Side-chain swaps in an antibody against a polyketide cyclase

The target was a polyketide cyclase from the Terrabacteria group, or possibly one domain of it: MIHVEVRIDIERPAGELFAYLEDAENNTSWLKGMRSARWTSPRPIAVGSTYEQRSHFLGRDIQTSFEVTRLEPGRLVTIESREGSSFPITVTRQVEPDGEGRSRVTEIVDGDASGFYSLATPLLRRMVKRNIQRDYGTLKRLLEG

The starting binder was an antibody Fv: VH: QVQLQESGPGLVAPSQSLSITCTVSGFSLTSYAVNWVRQPPGKGLEWLGMIWYGGSTGYNSALKSRLSISKDNSKSQVFLKMNSLHTDDTARYYCARMRRHALDYWGQGTTVTVSS VL: DIVLTQSPASLSASVGETVTITCRASGNVGFNLAWYQQKQGKSPQLLVYYVDRLADGVPSRFSGSGSGTQYSLKINSLQPDDFGSYYCQHINFRSSTFGGGTKLEIK

Here is the predicted structure of the unmutated complex.
């Protein structure tokens, strides 16, 4: 089981930042290896909303079907993998105001992918953490630019 | 059913301002971004700008100083304003809905002619 | 800013032929690359999004491919309805650009 937590400050108001982050169809703009993401439920995004994504990480193609299991508008969203996904994964994204025009994002990832990759858990955890940090660096540059 | 319809002035004098309204139905402006695109006669497509569901905007860098995009979510309307018109701004102007980083529904466009 | 260079600018082909239109990006655009068809006097219509995903109702004789800075639209077994102009597009958070277009004419 992998547990990773990453925090980053982004110079955007929390409402705008959260609106961008909660829409999974934006993931192709900032998550490396994200080939497609598509909501399979109607908008607006709510608890019970579902989406599918295809990505590539560490030499493997990944198919994940996610469901929104927790949503606090403007502040927090949790997505959890559904049956048929390549491996179990839960992602929580939290946004807090952190001064005028600035916000802090906390991403928490819980996943069970060591068997999928045939990698030791501590190594995989480190690789996942570095990848998340790089992706949020991309997001910061994208939204601040 | 998703629809977008542009409404504009038709003929405008040089140096004046252009205002075009995009009225949408079948979707909410709080759930989708809208883009503006123009096409001069016999020419290709030129992206003008966009407004996101949260209100953030982006503009074509060559035109940014003359463009403003706003919206009224409750009226399902998106507005394009362009100042200091030139005859080169003569074009068909489109609004289009964005989803998955592509423009999946387009209005039929409205022609704006900039002429004395 | 990203610049998209389409080639060829114009192309003549016969019904039943297979054609390929290319789009070269000045920087890496990843998977956010779309293709549009525009028939004379009509609004553009989405054909392909995410490089290789067909929009609803688009025939399977259309296909998209590419990665990084090189992208292609392939049309197998051209039909009379396929003649018109084709554009690629990249959209990012605050910016977008279209390719210059490719006019596909009947030979």
């Amino acid at each position: 089981m992998i547990h990773v937590e990453v925090r980053i400050d982004i110079e955007r108001p929390a409402g705008e930042l959260f609106a961008y982050l909660e829409d999974a169809e934006n993931n192709t703009s900032w998550l490396k290896g994200m080939r497609s993401a598509r909501w399979t439920s109607p908008r607006p995004i709510a608890v019970g909303s579902t989406y599918e994504q295809r990505s590539h990480f560490l030499g493997r193609d990944i198919q994940t079907s996610f469901e929104v299991t927790r949503l606090e508008p403007g502040r927090l969203v949790t997505i959890e993998s559904r049956e048929g996904s390549s491996f179990p994964i839960t992602v929580t994204r939290q946004v807090e105001p952190d001064g005028e025009g600035r916000s802090r994002v906390t991403e928490i990832v819980d996943g069970d992918a060591s068997g999928f990759y045939s990698l030791a858990t501590p190594l995989l955890r480190r690789m996942v953490k570095r990848n998340i940090q790089r992706d949020y660096g991309t997001l910061k540059r994208l939204l601040e630019g | 059913q998703v629809q977008l319809q542009e409404s504009g002035p038709g003929l405008v004098a040089p140096s004046q301002s252009l205002s075009i309204t995009c009225t949408v139905s079948g979707f909410s402006l709080t759930s989708y971004a809208v883009n503006w695109v123009r096409q001069p006669p016999g020419k290709g497509l030129e992206w003008l700008g966009m407004i996101w569901y949260g209100g953030s905007t982006g503009y074509n860098s060559a035109l940014k100083s003359r463009l403003s995009i706003s919206k009224d979510n409750s009226k399902s309307q998106v507005f394009l304003k362009m100042n200091s018109l030139h005859t080169d701004d003569t074009a068909r102007y489109y609004c289009a809905r964005m989803r998955r980083h592509a423009l999946d529904y387009w209005g039929q466009g409205t022609t704006v002619t900039v002429s004395s | 800013d990203i610049v998209l260079t389409q080639s060829p600018a114009s192309l003549s082909a016969s019904v039943g032929e297979t054609v390929t239109i290319t789009c070269r990006a000045s920087g890496n655009v990843g998977f956010n690359l779309a293709w549009y068809q525009q028939k004379q006097g009509k609004s553009p219509q989405l054909l392909v999004y995410y490089v290789d995903r067909l929009a609803d109702g688009v025939p399977s004789r259309f296909s998209g491919s590419g990665s990084g800075t090189q992208y292609s639209l392939k049309i197998n077994s051209l039909q009379p309805d396929d003649f018109g102009s084709y554009y690629c597009q990249h959209i990012n958070f605050r910016s977008s650009t279209f390719g210059g277009g490719t006019k596909l004419e009947i030979k």

Residues are numbered sequentially along each chain, without an antibody numbering scheme. The site was a largely helical patch, where the target's Ala19, Tyr20 and Leu143 offered nonpolar surface beside the polar Glu16, Glu25, Asn26, Thr28 and Ser29, with Arg12, Arg38 and Arg43 nearby. Every structure here was modelled, and every verdict on binding is a prediction from the modelled interface, not a measurement.

The first mutant combined heavy-chain Ser56Asn with light-chain Tyr50Asn and Arg53Gln. Ser56 had hydrogen-bonded to target Glu16, Tyr50 had bonded to the backbone of target Glu25 and rested on Thr28, and Arg53 had grazed target Ser36. The mutant ranked far worse than the start. It could not be placed reliably on the target, and no swap could be singled out as the cause.

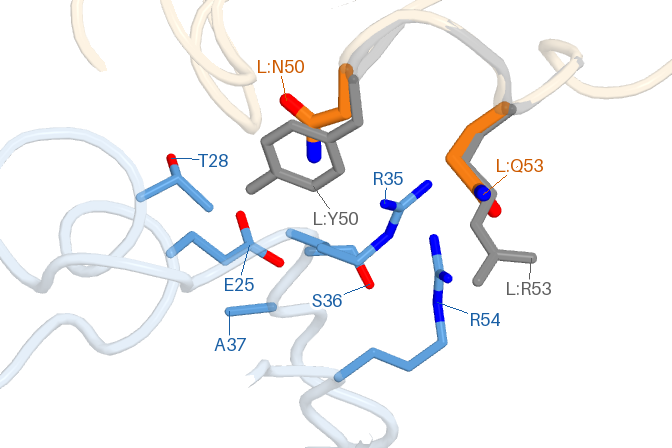
Light-chain Tyr50Asn and Arg53Gln are overlaid on the earlier pose near target Glu25, Thr28 and Ser36, with old side chains gray, new ones orange and target residues blue. Dashes in these pictures mark polar contacts in a single prediction; the text counts only contacts that most of the models share.

Heavy-chain Gly54Lys added a long, positive side chain where glycine had made no lasting target contact. It was predicted to be strongly deleterious in this background. No dependable pose emerged, so the contacts offered no explanation.

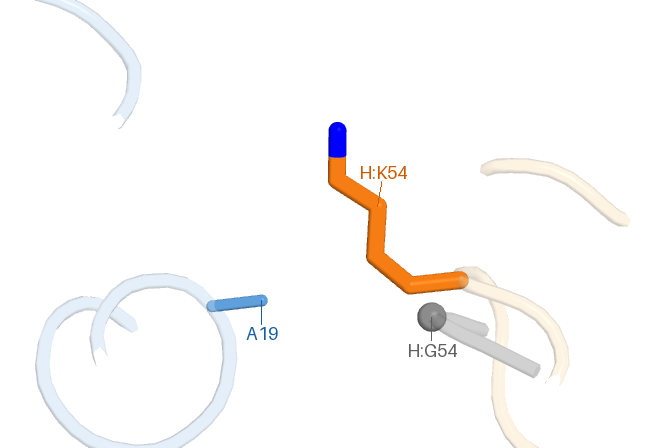
Heavy-chain Gly54Lys is shown beside target Ala19.

Heavy-chain Ser56Asn was then tried alone, replacing the hydroxyl that bonded to target Glu16 with a longer amide. It badly underperformed in silico, and its placement was uncertain. The starting design may have depended on the geometry of that serine bond.

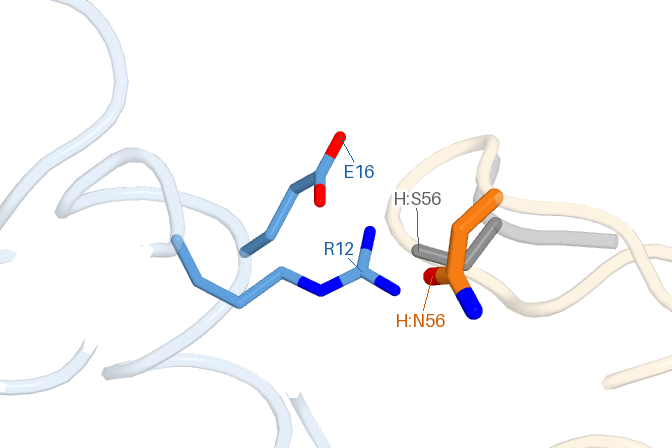
Heavy-chain Ser56Asn appears with target Arg12 and Glu16.

The next mutant carried heavy-chain Arg99Phe and Arg100Tyr with light-chain Arg53Leu. Arg99 had formed a salt bridge with target Glu25 and Arg100 had leaned on it, although they lay near the like charges of target Arg43 and Arg38, respectively. Light-chain Arg53 had only brushed target Ser36. By the model, this mutant was far less likely to bind, and it had no trustworthy pose. Stripping the positive charge from around Glu25 plausibly cost more than relieving repulsion gained.

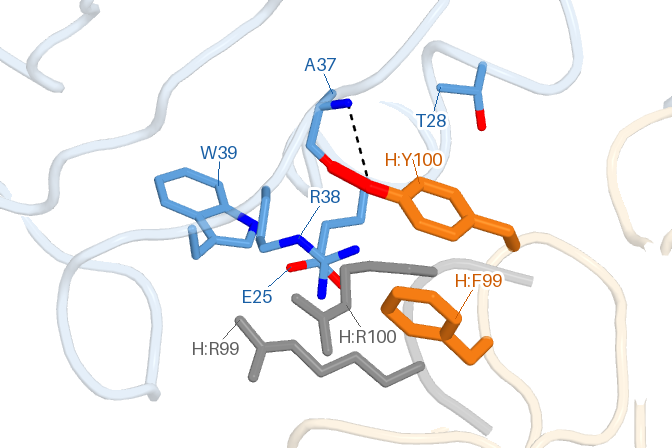
Heavy-chain Arg99Phe and Arg100Tyr are drawn with target Glu25, Ala37 and Arg38.

Light-chain Tyr50Val removed the ring that lay on target Thr28 and the hydroxyl available to the Glu25 backbone. The swap was predicted to be very harmful. No clear pose resulted, but valine is short and cannot hydrogen-bond through its side chain, which probably suited this polar spot poorly.

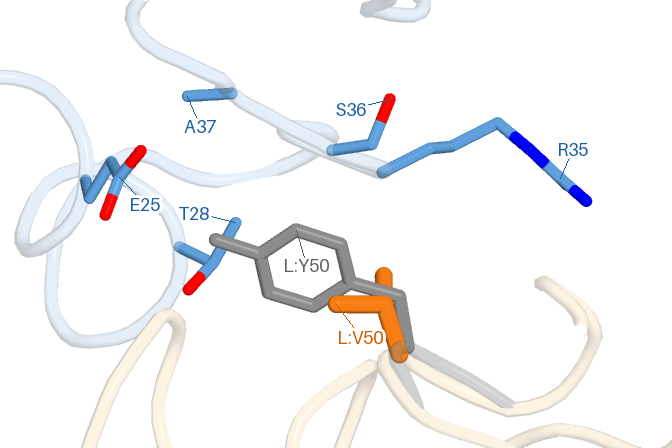
Light-chain Tyr50Val is overlaid on the earlier pose near target Glu25 and Thr28.

Light-chain Asn92Val changed a residue in glancing contact with target Leu142. It ranked far worse, leaving the start as the running best. With no reliable pose, the cause was unclear, though a branched, nonpolar residue may have disturbed the loop.

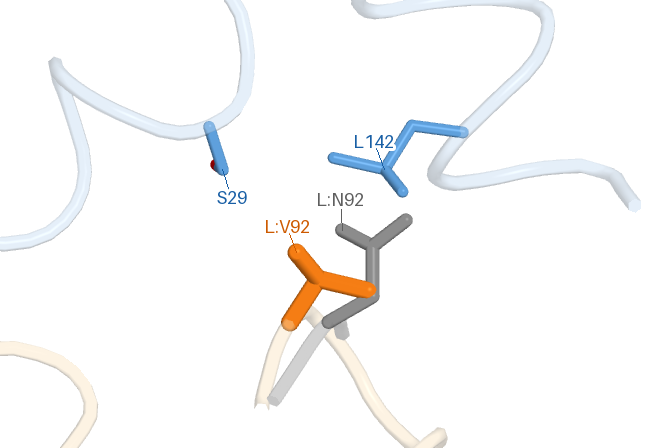
Light-chain Asn92Val is shown with target Ser29 and Leu142.

Another mutant joined heavy-chain Ser56Asn to light-chain Tyr50Asn and Asn92Ser. On the target, Ser56 had bonded to Glu16, Tyr50 had engaged Glu25 and Thr28, and Asn92 had grazed Leu142. The combination outperformed the start in silico and became the running best.

Light-chain Asn50 now hydrogen-bonded to target Thr28 and Ser29, a natural pairing of an amide with small polar residues. Heavy-chain Asn56 rested against target Glu16, and light-chain Ser92 skimmed target Leu142 and Gly145. Elsewhere, heavy-chain Arg100 and light-chain Asn32 gained bonds to the target backbone at Ala37 and Ser29, respectively. Light-chain Phe31 met target Lys32, and heavy-chain Arg99 no longer sat close to target Arg43. Since Ser56Asn and Tyr50Asn had fared badly alongside Arg53Gln, Ser92 or the retained light-chain Arg53 may have mattered, but the credit belonged to the set.

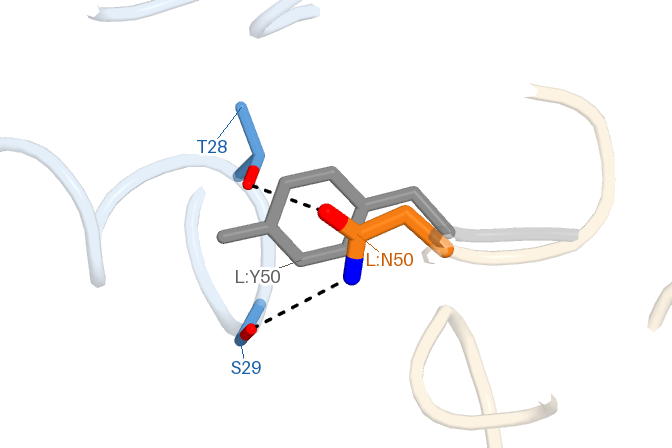
Light-chain Tyr50Asn is shown with target Thr28 and Ser29, the old binder overlaid on the new pose.

Heavy-chain Gly54Lys was retried on this background, where the glycine still lacked a steady partner. It was predicted to be beneficial and was carried forward into the running best. The lysine lay against target Ala19, probably using its hydrocarbon stem to cover the methyl group. The preceding swaps may have seated the antibody so that a previously unfavorable side chain could fit.

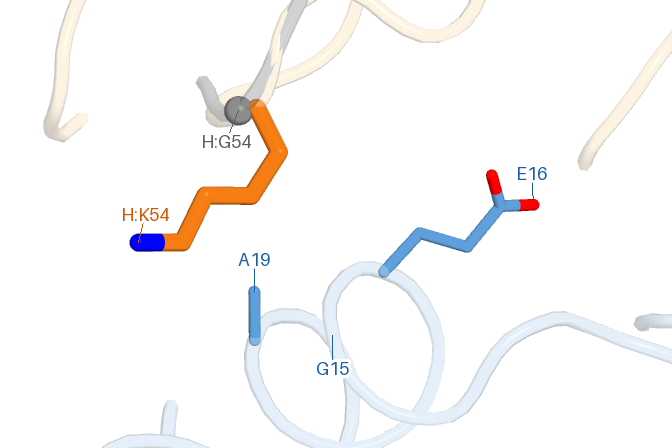
Heavy-chain Gly54Lys appears with target Gly15, Glu16 and Ala19.

Light-chain Ile91His altered a residue with no persistent target contact. The mutant ranked far worse than the running best. Histidine found no steady partner either, but heavy-chain Ser31 lost its hydrogen bond to target Arg43, and heavy-chain Tyr53 lost those to target Asp23 and Asn26. New bonds from Tyr53 to the target's Ala19 backbone and from heavy-chain Asn56 to target Glu16 apparently did not compensate. Isoleucine may have supported the binding loops from within.

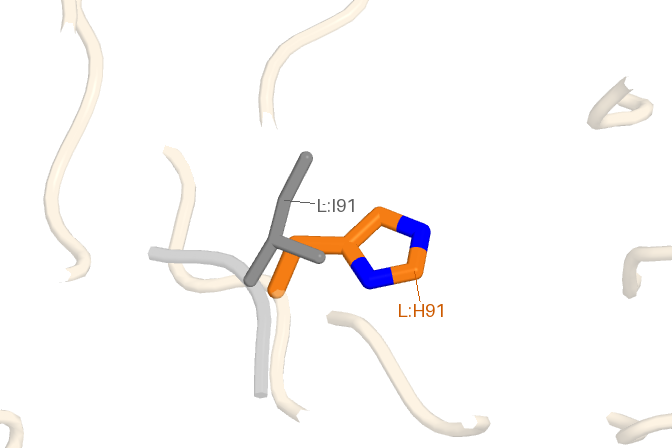
Light-chain Ile91His is shown with no target residue near enough to draw.

Heavy-chain Arg99Val removed the side chain's salt bridge to target Glu25. The swap was predicted to be roughly neutral and was not kept. Valine hardly reached Glu25, and the pose shifted. Heavy-chain Arg100 bonded to target Glu25 through its own backbone and met target Arg38. Heavy-chain Tyr53 traded its packing on target Ala19 and its bond to Asn26 for a bond to the Ala19 backbone, while heavy-chain Ser31 lost its bond to target Arg43. Gains and losses seemingly balanced.

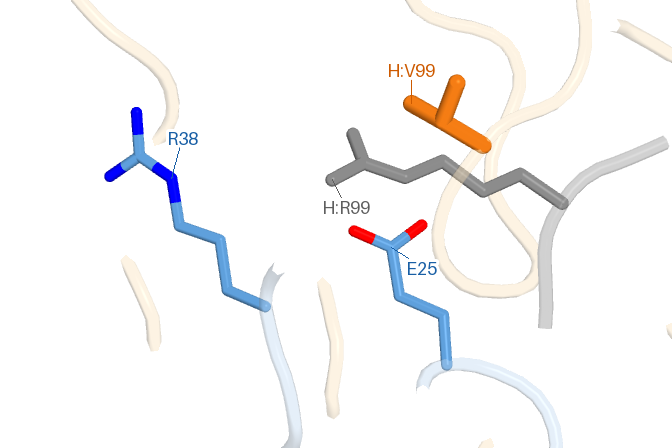
Heavy-chain Arg99Val is drawn beside target Glu25 and Arg38.

Heavy-chain Ser31Met, Tyr32Phe and Arg99Tyr came together. Ser31 and Tyr32 had pressed against target Arg43, Ser31 also bonding through its backbone, and Arg99 had paired with target Glu25. The model made this mutant much less likely to bind and gave it no settled position. Because valine had been tolerated at 99, the lost salt bridge seemed an insufficient explanation; aromatic bulk there or disruption around Arg43 could have contributed.

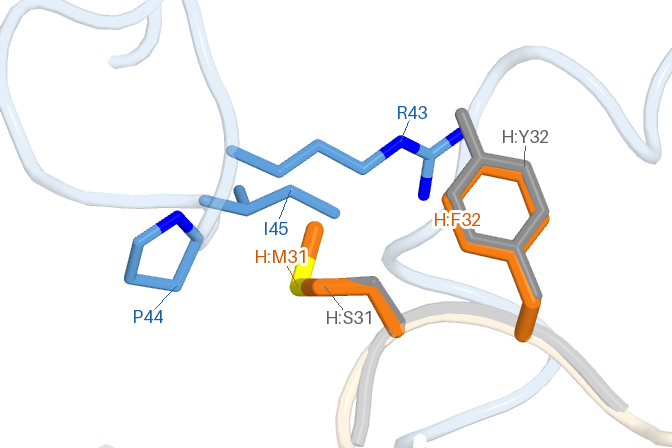
Heavy-chain Ser31Met and Tyr32Phe are overlaid on the earlier pose near target Arg43, Pro44 and Ile45.

Heavy-chain Ser31Val, Tyr32Glu and Tyr53Arg changed the same neighbors of target Arg43, plus the tyrosine that covered target Ala19 and bonded to Asp23 and Asn26. The set was predicted to be highly deleterious, with no credible pose. It offered opposite charges to target Arg43 and Asp23, but charge perhaps could not replace the fit of the rings.

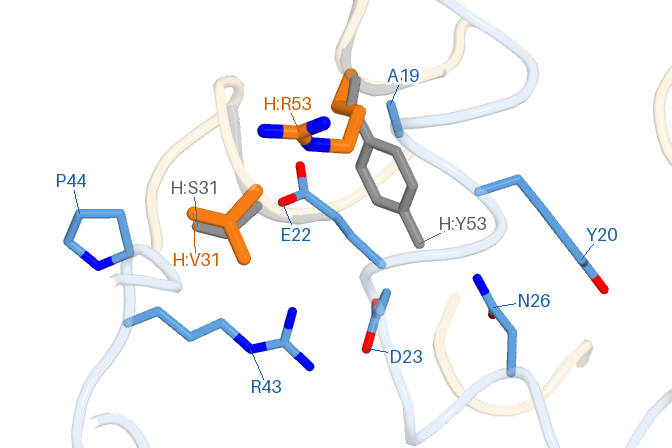
Heavy-chain Tyr53Arg and Ser31Val are overlaid on the earlier pose near target Ala19, Asp23, Asn26 and Arg43.

Light-chain Arg53Tyr replaced an arginine that by now lay against target Arg35 and bonded to its backbone, despite their like charges. It underperformed by a wide margin in silico. Tyrosine kept the packing and the bond, removed the repulsion and added a bond to the backbone of target Met34, while heavy-chain Ser31 lost its bond to target Arg43. The local contacts did not explain so large a drop.

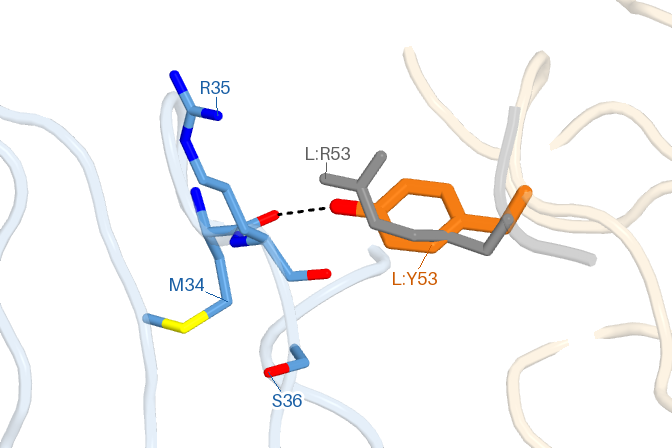
Light-chain Arg53Tyr appears with target Met34, Arg35 and Ser36.

Heavy-chain Trp52Tyr and Arg100Gln were combined with light-chain Asn32Ser. Trp52 had rested on target Tyr20, Arg100 had salt-bridged target Glu25 and bonded to the Ala37 backbone, and Asn32 had hydrogen-bonded to target Ser29. This mutant ranked far worse and could not be positioned with confidence. Each swap shrank a contacting side chain, so lost reach or charge was a plausible cause, though none was tested alone.

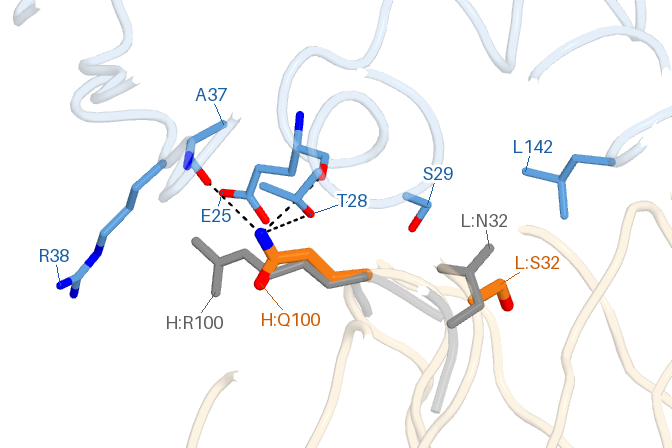
Heavy-chain Arg100Gln and light-chain Asn32Ser are shown with target Glu25, Ser29 and Ala37.

The overall best design carried heavy-chain Gly54Lys and Ser56Asn with light-chain Tyr50Asn and Asn92Ser. It ranked far better than the start, and its interface was predicted with moderate confidence.

Its sequence was: VH: QVQLQESGPGLVAPSQSLSITCTVSGFSLTSYAVNWVRQPPGKGLEWLGMIWYKGNTGYNSALKSRLSISKDNSKSQVFLKMNSLHTDDTARYYCARMRRHALDYWGQGTTVTVSS VL: DIVLTQSPASLSASVGETVTITCRASGNVGFNLAWYQQKQGKSPQLLVYNVDRLADGVPSRFSGSGSGTQYSLKINSLQPDDFGSYYCQHISFRSSTFGGGTKLEIK

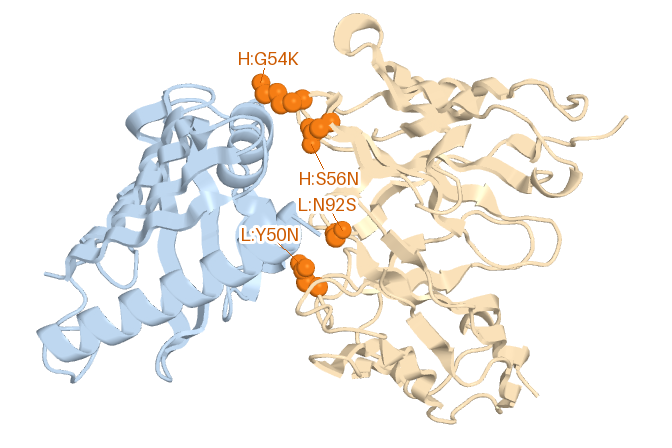
The whole final complex is shown with the target pale blue, the binder pale orange and side chains that differ from the start as orange spheres.

Against this target, the predictions favored aromatic cover on the nonpolar patch: heavy-chain Trp52 and His101 and light-chain Phe93 around target Tyr20, with heavy-chain Tyr53 on target Ala19 and bonding to Asp23 and Asn26. They favored amides at light-chain 32 and 50 facing target Thr28 and Ser29, arginine at heavy-chain 100 for target Glu25, and heavy-chain Ser31 and Tyr32 beside target Arg43. These preferences rested on modelled contacts or grouped swaps.

Single swaps supported keeping light-chain Ile91 and Arg53 and avoiding valine at light-chain 50 and 92, whereas heavy-chain Arg99 could yield to valine. Aromatic residues at heavy-chain 99 appeared only in poorly ranked combinations. Above all, the predictions favored residues in context: heavy-chain Asn56 belonged with light-chain Asn50 and Ser92, and heavy-chain Lys54 was predicted to help only once that set was in place.